Engineer: The target is a calcineurin-like phosphoesterase domain-containing protein from Chloroflexota.

Target sequence: MRILVISDVHANYEALEAVLADAGAVDAAWCLGDIVGYGPDPNLCVDTVRALPNLTCLLGNHDVAMLGRMPLSAFNGEARRSLDMQSRVMSADNVDFLRSLPENAQTRGEATLAHGSPRDPIWEYMLNTLAARLNFDHFETPFCFVGHTHLQGLFQFNEEKNRVTMETPRAGVALHMKPRAIFNPGSVGQPRDRDPRAAYAIFDPEARTWEPRRVGYDIPAVQKRIRALGLPEKHALRIGEGW

Starting minibinder: VDIEAVKKRLEKYFSDRGKTVTSFIELDSPNPLVVHYTDGGEPRVANGFIYPDPDQPEDDFTLMIIDSNDFI

Computed backbone of the complex, before any changes:
């Protein structure tokens, strides 16, 4: 069984399309949130995600802000400006789809899914072993999948030593998943690890394998559209460099 | 965790770097504490994430500061 795991799509349709083409046929899709924010194509990305097979989809902080459920003053000026501009073009149907999605952590088989973390699903960045160690107390499943940092990652719990280790798994290499662990597929639309290629993962629940992947896409076309729409220039620069 | 102690440590962190905290926003979650500050008159935003840490000598917490105007 092949499950597509994506996160932080951020209205980058060309990146999302490239991910789907690279993944090929999948049995289910799990989207960890942040479909909107930053990029130029929020409706295309929502349309595409909602059409994925056997979808599980969460809200991220940009999606929650799009729904008016938190103050835009919690975001920096560039992020706030893109959310404001996107809200003016979102179709009512796609807003209704986002409104139907959960903010809280969700359990699917052996995995707990959250945008930020099971401890704080909307805002917490799982960036270090301290944050990860605390979160191992907030889910019961063998595995947990998180996004939000835009960084591919693996946090491995050593229960005997009560310690967490952190690493970046090698893209294109399927690894055997050892309980208990937290995985991050990275960002489809706005990688932050200095690799501008779209990031995602393939999860096989029967084999217990996690395969992080990177795929190139037409970055110049997305940058051109960001600039043409008058979105912040920083958003165009970031996707070109992967920062 | 004493939120006033968190705010004092954040104010010192930014002040030590020549930046001025203008306000805090407490979200409905225990994290983050949203920090509005100015840098040379320019409005900026950062997020302070609070982690319980009994080994800290003064205030039993560690802060992780994500400055959304700088690269992570």
């Amino acid at each position: 069984m092949r499950i597509l795991v994506i996160s932080d799509v951020h209205a980058n349709y060309e990146a999302l399309e490239a991910v789907l083409a690279d993944a090929g046929a999948v049995d289910a899709a799990w989207c960890l949130g942040d479909i909107v924010g930053y990029g130029p194509d929020p409706n295309l990305c929502v349309d595409t995600v909602r059409a994925l097979p056997n979808l599980t989809c969460l809200l991220g902080n940009h999606d929650v802000a799009m729904l008016g459920r938190m103050p835009l003053s919690a975001f920096n000026g560039e992020a706030r400006r893109s959310l404001d501009m996107q809200s003016r073009v979102m179709s009512a149907d796609n807003v209704d789809f986002l409104r139907s999605l959960p903010e809280n952590a969700q359990t699917r088989g052996e995995a707990t899914l959250a945008h930020g973390s099971p401890r704080d699903p909307i805002w917490e960045y799982m960036l270090n072993t301290l944050a990860a160690r605390l979160n191992f107390d907030h889910f019961e499943t063998p595995f947990c999948f998180v996004g939000h940092t835009h960084l591919q990652g693996l946090f491995q719990f050593n229960e005997e030593k009560n310690r967490v280790t952190m690493e970046t798994p090698r893209a294109g290499v399927a690894l055997h998943m050892k309980p208990r662990a937290i995985f991050n597929p990275g960002s489809v639309g706005q990688p932050r690890d200095r690799d501008p290629r779209a990031a995602y993962a393939i999860f096989d629940p029967e084999a217990r394998t996690w395969e992080p992947r990177r795929v190139g896409y037409d970055i110049p076309a997305v940058q051109k559209r960001i600039r043409a729409l008058g979105l912040p220039e920083k958003h165009a620069l970031r996707i070109g460099e992967g920062w | 965790v004493d939120i006033e102690a968190v705010k004092k440590r954040l104010e010192k962190y930014f002040s030590d770097r020549g930046k001025t905290v203008t306000s805090f926003i407490e979200l409905d979650s225990p994290n983050p504490l949203v920090v509005h500050y100015t840098d040379g008159g320019e409005p900026r935003v950062a997020n302070g994430f609070i982690y319980p840490d009994p080994d800290q000598p003064e205030d039993d917490f560690t802060l992780m500061i994500i400055d959304s105007n700088d690269f992570i």

Analyst: Nothing here is measured in a lab: the structures are predicted, and each effect is judged by a computed interface score.

Engineer: The first design swaps V45->M and F49->Y in the binder. V45 rests on target F75 and N76, and F49 on target W123, E124 and Y125. What happens?

Analyst: The pair is predicted to impair binding, so the starting sequence remains our template, the best so far. No reliable binding pose emerges, leaving the cause unclear.

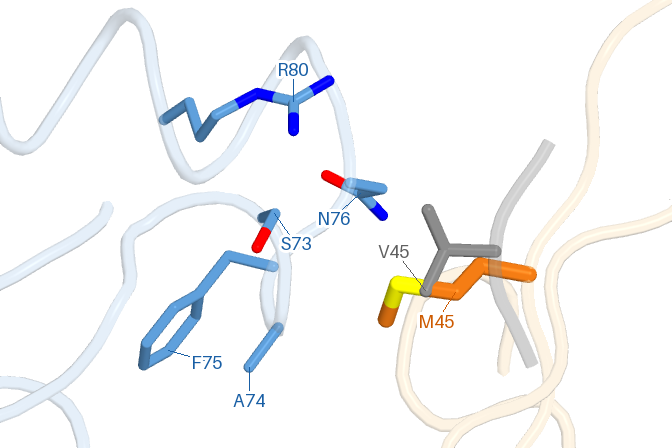
V45->M near target F75 and N76, with the old side chain gray, the new one orange and target residues blue. These views use one predicted model apiece and draw its polar contacts as dashes; some don't hold up in repeat predictions, and the text doesn't count them.

Engineer: What about S29->A, P32->K and N69->T? S29 hydrogen-bonds to target D120, P32 leans on target W123, and N69 grazes target N76, E78 and K234.

Analyst: These swaps are expected to hurt badly, and the binder's placement is uncertain. Losing the serine hydroxyl may contribute, but its effect is not isolated.

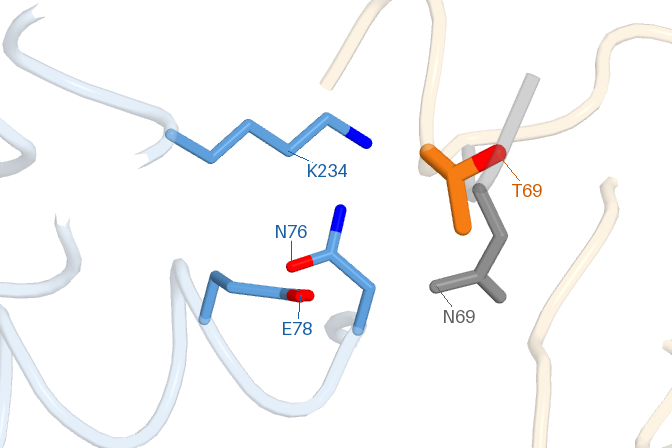
N69->T beside target N76, E78 and K234.

Engineer: Next come I25->L, P32->G and N47->E. I25 contacts target S73, P32 meets target W123, and N47 only brushes target A74.

Analyst: That design is far inferior by the score, with no trustworthy pose. Glycine might loosen the second strand, though that is conjecture.

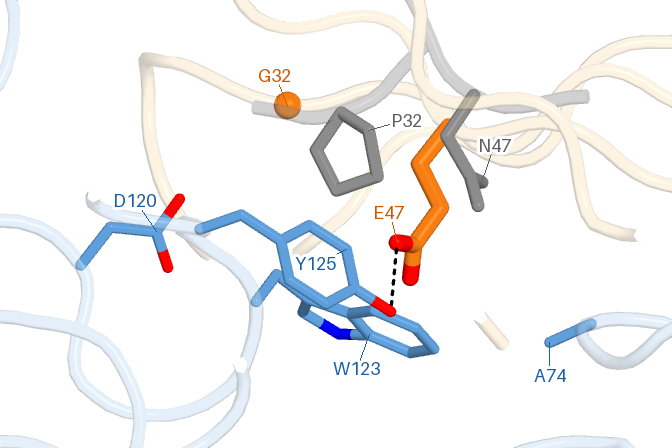
N47->E and P32->G with target A74, D120, W123 and Y125.

Engineer: And S29->K, F49->I and P52->M? S29 bonds to target D120, F49 covers target W123 through Y125, and P52 skims target R119 and L134.

Analyst: Together they are expected to reduce affinity sharply. The modelled complex is too uncertain to show why.

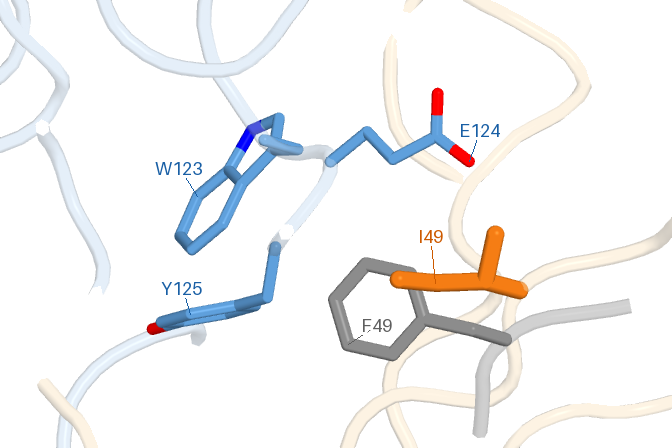
F49->I beside target W123, E124 and Y125.

Engineer: Suppose V34->L accompanies F49->Y. V34 sits against target A74, and F49 lies along target W123 through Y125.

Analyst: This is predicted to impair binding. L34 still meets target A74, and Y49 adds a hydrogen bond to the backbone of target W123. Polar links also form to target N76 and E78, while binder I25 leaves target S73. Added bonds alone evidently do not ensure a better prediction.

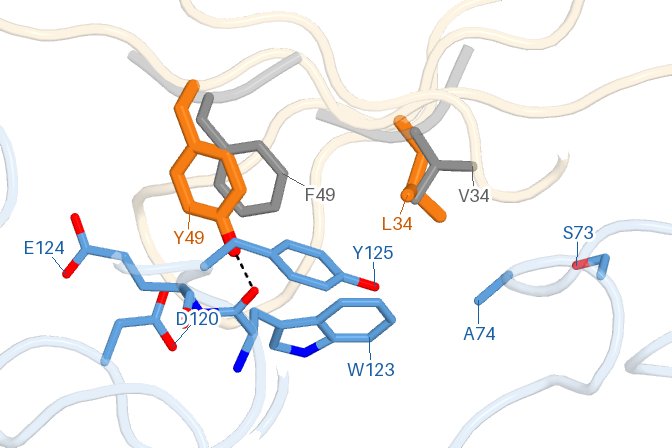
F49->Y and V34->L with target A74, W123, E124 and Y125.

Engineer: How about N47->L with F49->Q? Both are on the third strand, where N47 scarcely reaches target A74 and F49 contacts target W123 through Y125.

Analyst: The pair is predicted to improve binding greatly, and this becomes the template. L47 settles against target W123 and Y125. Q49 lies on target E124 and Y125 and hydrogen-bonds to the latter's backbone. Plausibly, leucine takes over covering the aromatic rings while glutamine satisfies a polar backbone group, but neither swap can be credited alone.

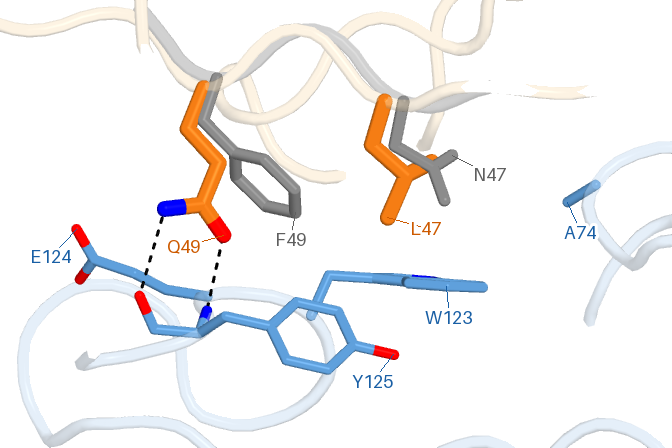
F49->Q and N47->L with target A74, W123, E124 and Y125.

Engineer: On that template, consider P32->N, N69->D and F71->W. P32 touches target W123, and N69 grazes target K234. F71 nestles among target Y125, L127, T149 and L151, its backbone bonding to target R238.

Analyst: They are expected to help, and all are carried forward. N32 hydrogen-bonds to target D120, D69 makes a backbone bond to target K234, and binder N31 and I50 engage target R119. W71 rests on target Y125, L127 and L151, with backbone bonds to target Y125 and R192. The amide may suit the charged patch, and the larger ring the mostly hydrophobic one.

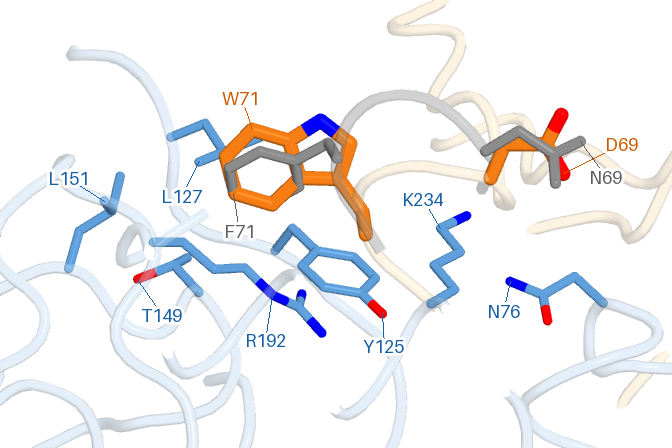
F71->W and N69->D with target Y125, L127, L151, R192 and K234.

Engineer: What do S68->T and I72->V do? S68 touches target N76 and makes a backbone bond to it. I72 lies against target F75 and Y125, with backbone bonds to target Y38 and N76.

Analyst: Predicted binding is essentially unchanged, so the template stays. Both positions keep their bonds to target N76. V72 retains target Y125, loses F75 and trades Y38 for R238. These conservative swaps seem to preserve enough of the fit.

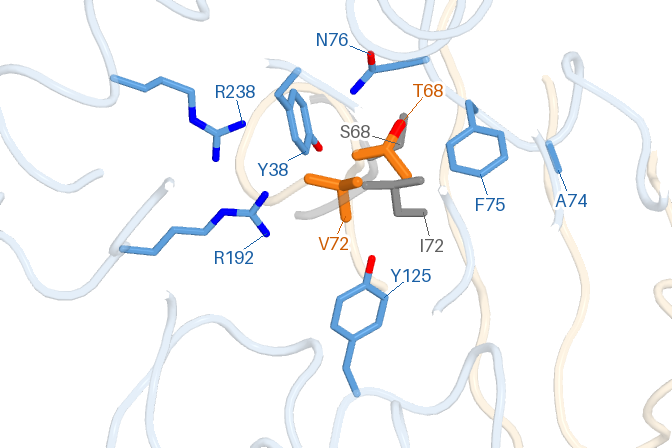
I72->V and S68->T with target Y38, F75, N76, Y125 and R238.

Engineer: Then take H36->S and I72->L. H36 leans on target S73 and hydrogen-bonds to its backbone, while I72's side chain meets target F75 and Y125.

Analyst: By the score, this design is inferior. S36 has no lasting target contact, L72 merely brushes target R192, and binder Y51 stops packing against target E124. Serine is probably too short, and leucine's different branching may fit poorly.

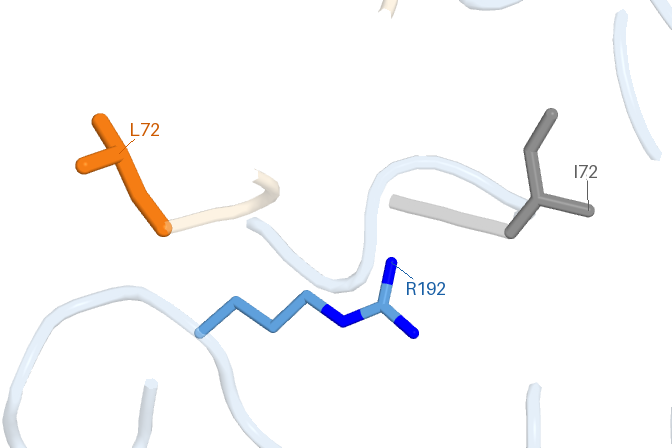
I72->L near target R192, with the old binder laid onto the new pose.

Engineer: And T62->G with I72->R? T62 lightly touches target L130, and I72 again starts against target F75 and Y125.

Analyst: The combination is expected to reduce affinity. G62 makes no stable contact. R72 forms backbone bonds to target Y38, R192 and R238 but gives up the aromatic contacts. A positive side chain may be unwelcome near those arginines, and glycine could weaken the fourth strand.

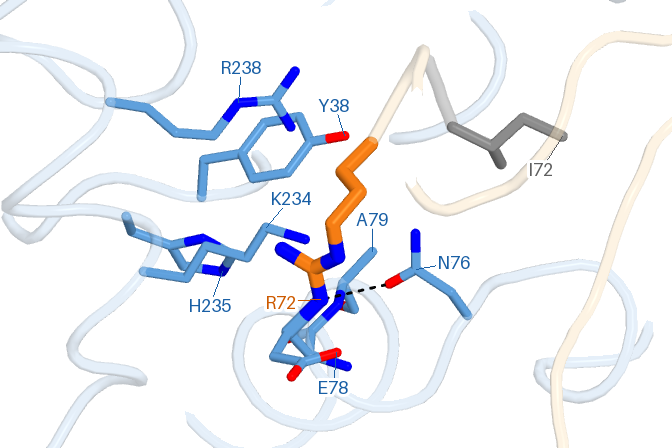
I72->R with target Y38, N76, E78 and R238.

Engineer: Now N31->K, Q49->K and M64->Y. N31 hydrogen-bonds to target R119 and touches D120, Q49 bonds to target Y125's backbone, and M64 rests on target L127.

Analyst: These are predicted to impair binding severely. There is no dependable pose to read, although lysine near target R119 could replace hydrogen bonding with repulsion.

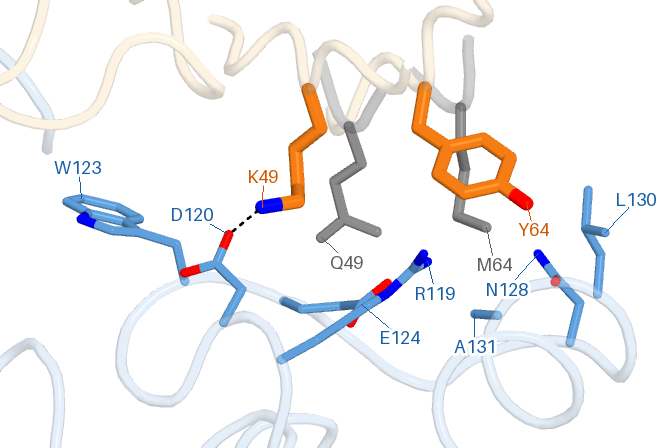
Q49->K and M64->Y with target R119, E124, N128 and L130.

Engineer: What of I25->K, Y51->F and I72->F? I25 meets target S73, and I72 target F75 and Y125. Y51 lies among target R119, L130, A131 and L134 and hydrogen-bonds to target E124.

Analyst: The set is expected to hurt. K25 shifts to target P71, and F72 contacts target F75, W123 and Y125. F51 keeps its hydrophobic neighbours but loses target E124. The missing hydroxyl is a plausible cause, though the other swaps could contribute.

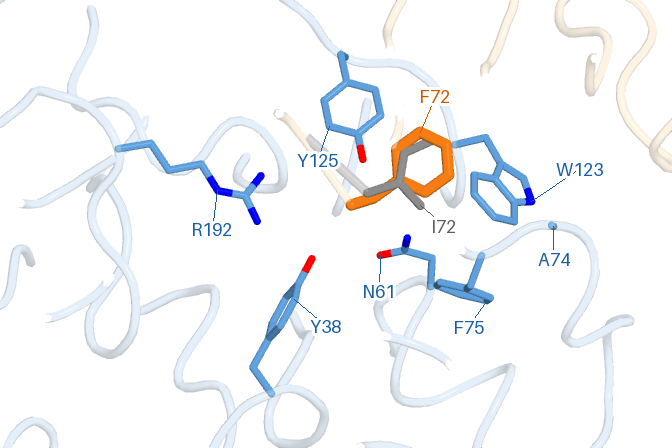
I72->F among target Y38, F75, W123 and Y125.

Engineer: Another design pairs I25->F with N32->S. I25 touches target S73, and N32 hydrogen-bonds to target D120.

Analyst: It is inferior to the template by the score. F25 moves onto target P71, while S32 keeps the bond to target D120. The ring may fit less well beside target S73, but the contacts offer no clear explanation.

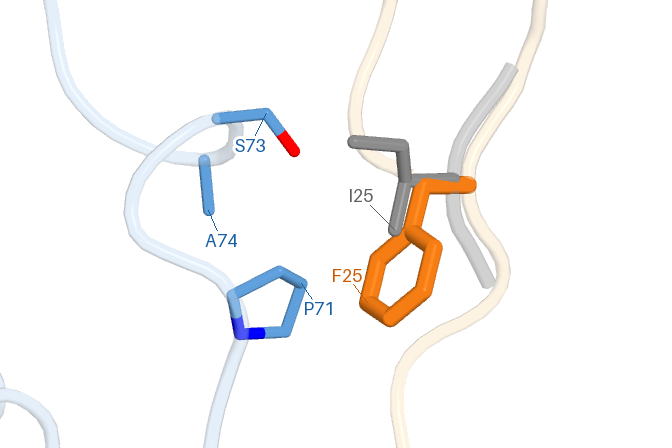
I25->F beside target P71, S73 and A74.

Engineer: How do V34->I and S68->G fare? V34 sits on target A74, and S68 touches target N76 and makes a backbone bond to it.

Analyst: They are expected to enhance affinity, and both enter the template. I34 reaches target W123 as well as A74, and binder I25 gains target P71 and A74. G68 retains the backbone bond. Isoleucine's extra carbon may fill a gap, while glycine may let the loop settle.

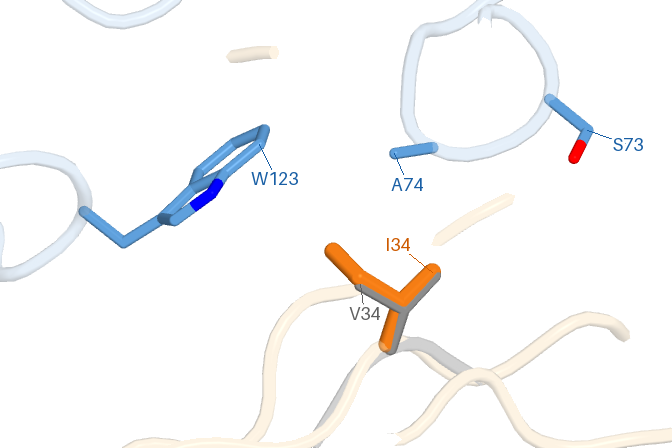
V34->I with target S73, A74 and W123.

Engineer: Consider N31->Y and D53->W. N31 hydrogen-bonds to target R119's side chain and backbone, whereas D53 has no regular target partner.

Analyst: This pair is predicted to impair binding. W53 finds target L130 and L134, but Y31 only leans on target R119, and binder Y51 loses its bond to target E124. The added hydrophobic contact apparently fails to repay the lost hydrogen bonds.

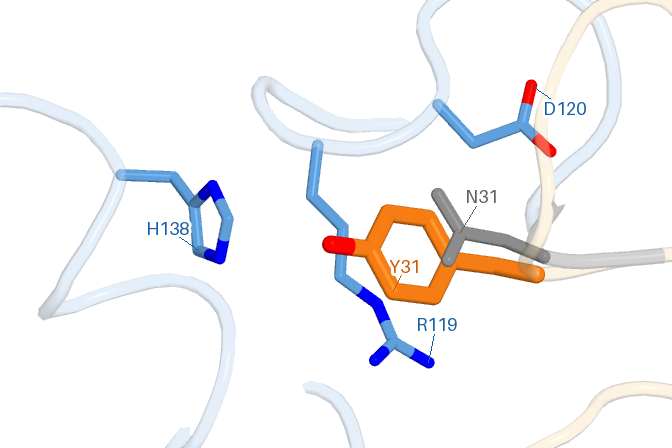
N31->Y near target R119, D120 and H138.

Engineer: What about I34->Y and W71->E? I34 spans target A74 and W123, and W71 lies against target Y125, L127, T149, L151 and R192.

Analyst: A large reduction in affinity is expected. Y34 loses target W123. E71 keeps the backbone bonds and forms a salt bridge with target R192, but the ring's packing disappears. Charge pairing seems a poor substitute for covering this patch, though Y34 may share the blame.

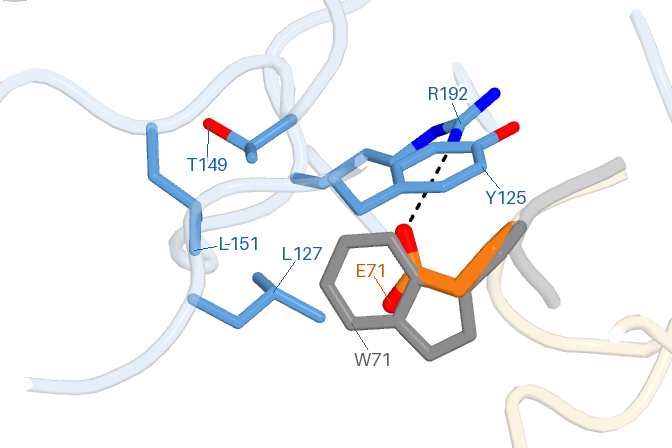
W71->E with target Y125, L127, T149, L151 and R192.

Engineer: Next are V45->A and M64->V. V45 rests on target N76, and M64 now just skims target Y125 and N128.

Analyst: These are expected to hurt considerably. A45 makes a backbone bond to target N76 in place of packing, V64 hardly reaches target N128, and binder W71 loses target R192. The smaller side chains may withdraw support from the binder's terminal loop, but the contacts only partly explain so large a drop.

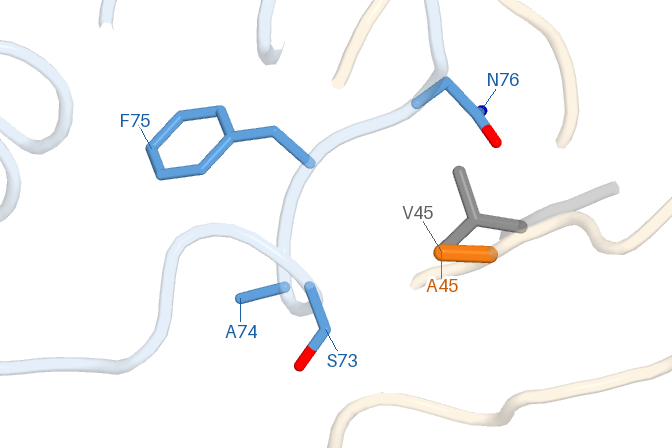
V45->A beside target F75 and N76.

Engineer: And N32->K, M64->H and W71->M? N32 bonds to target D120, M64 grazes target Y125 and N128, and W71 covers the patch around target L127 and L151.

Analyst: The score rates this design inferior. K32 forms a salt bridge with target D120 and H64 hydrogen-bonds to target N128, but M71 no longer packs against target L151 or R192. Methionine probably cannot match tryptophan's breadth, though its effect is not isolated.

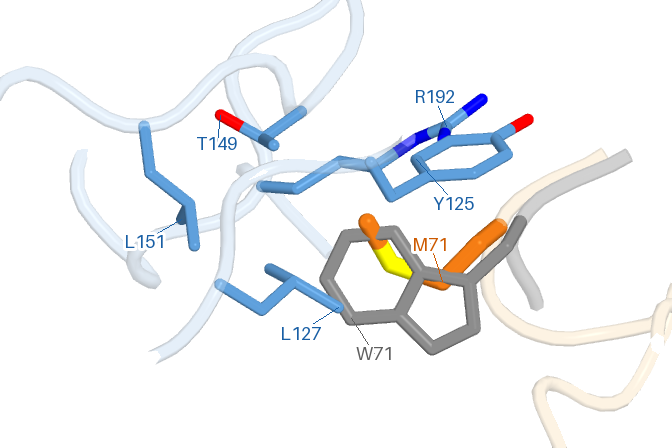
W71->M with target Y125, L127, T149, L151 and R192.

Engineer: Which design is best overall?

Analyst: The template carrying P32->N, V34->I, N47->L, F49->Q, S68->G, N69->D and F71->W. It is far superior to the start by the score, and its interface is predicted with confidence.

Final sequence: VDIEAVKKRLEKYFSDRGKTVTSFIELDSPNNLIVHYTDGGEPRVALGQIYPDPDQPEDDFTLMIIDGDDWI

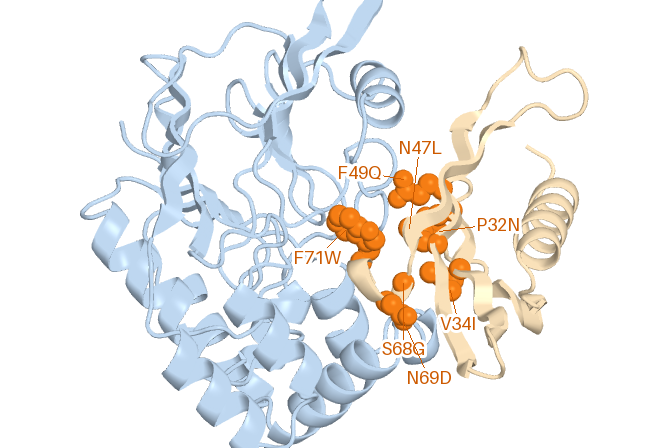
The whole final complex, with the target pale blue, the binder pale orange and side chains that differ from the start as orange spheres.

Engineer: So what does this target want from a binder?

Analyst: The predictions favor aliphatic side chains over the target's aromatic residues: binder I34, L47 and I72 together cover target F75, W123 and Y125. They also favor a broad ring at binder 71 against target L127 and L151, and tyrosine at binder 51, touching the target helix at L130 to L134 while bonding to target E124. Binder I25, H36 and V45 line the target stretch from P71 to N76.

At polar sites, the favored design uses neutral amides, with binder N31, N32 and Q49 bonding to target R119, D120 and the Y125 backbone, respectively. Binder residues 68 to 71 add backbone bonds to target N76, K234, R238, Y125 and R192.

The predictions disfavor designs that put lysine at binder 31, 32 or 49, shrink 36 or 45, or trade the packing at 71 and 72 for charge. Because the swaps come in groups, these preferences are inferences about each position.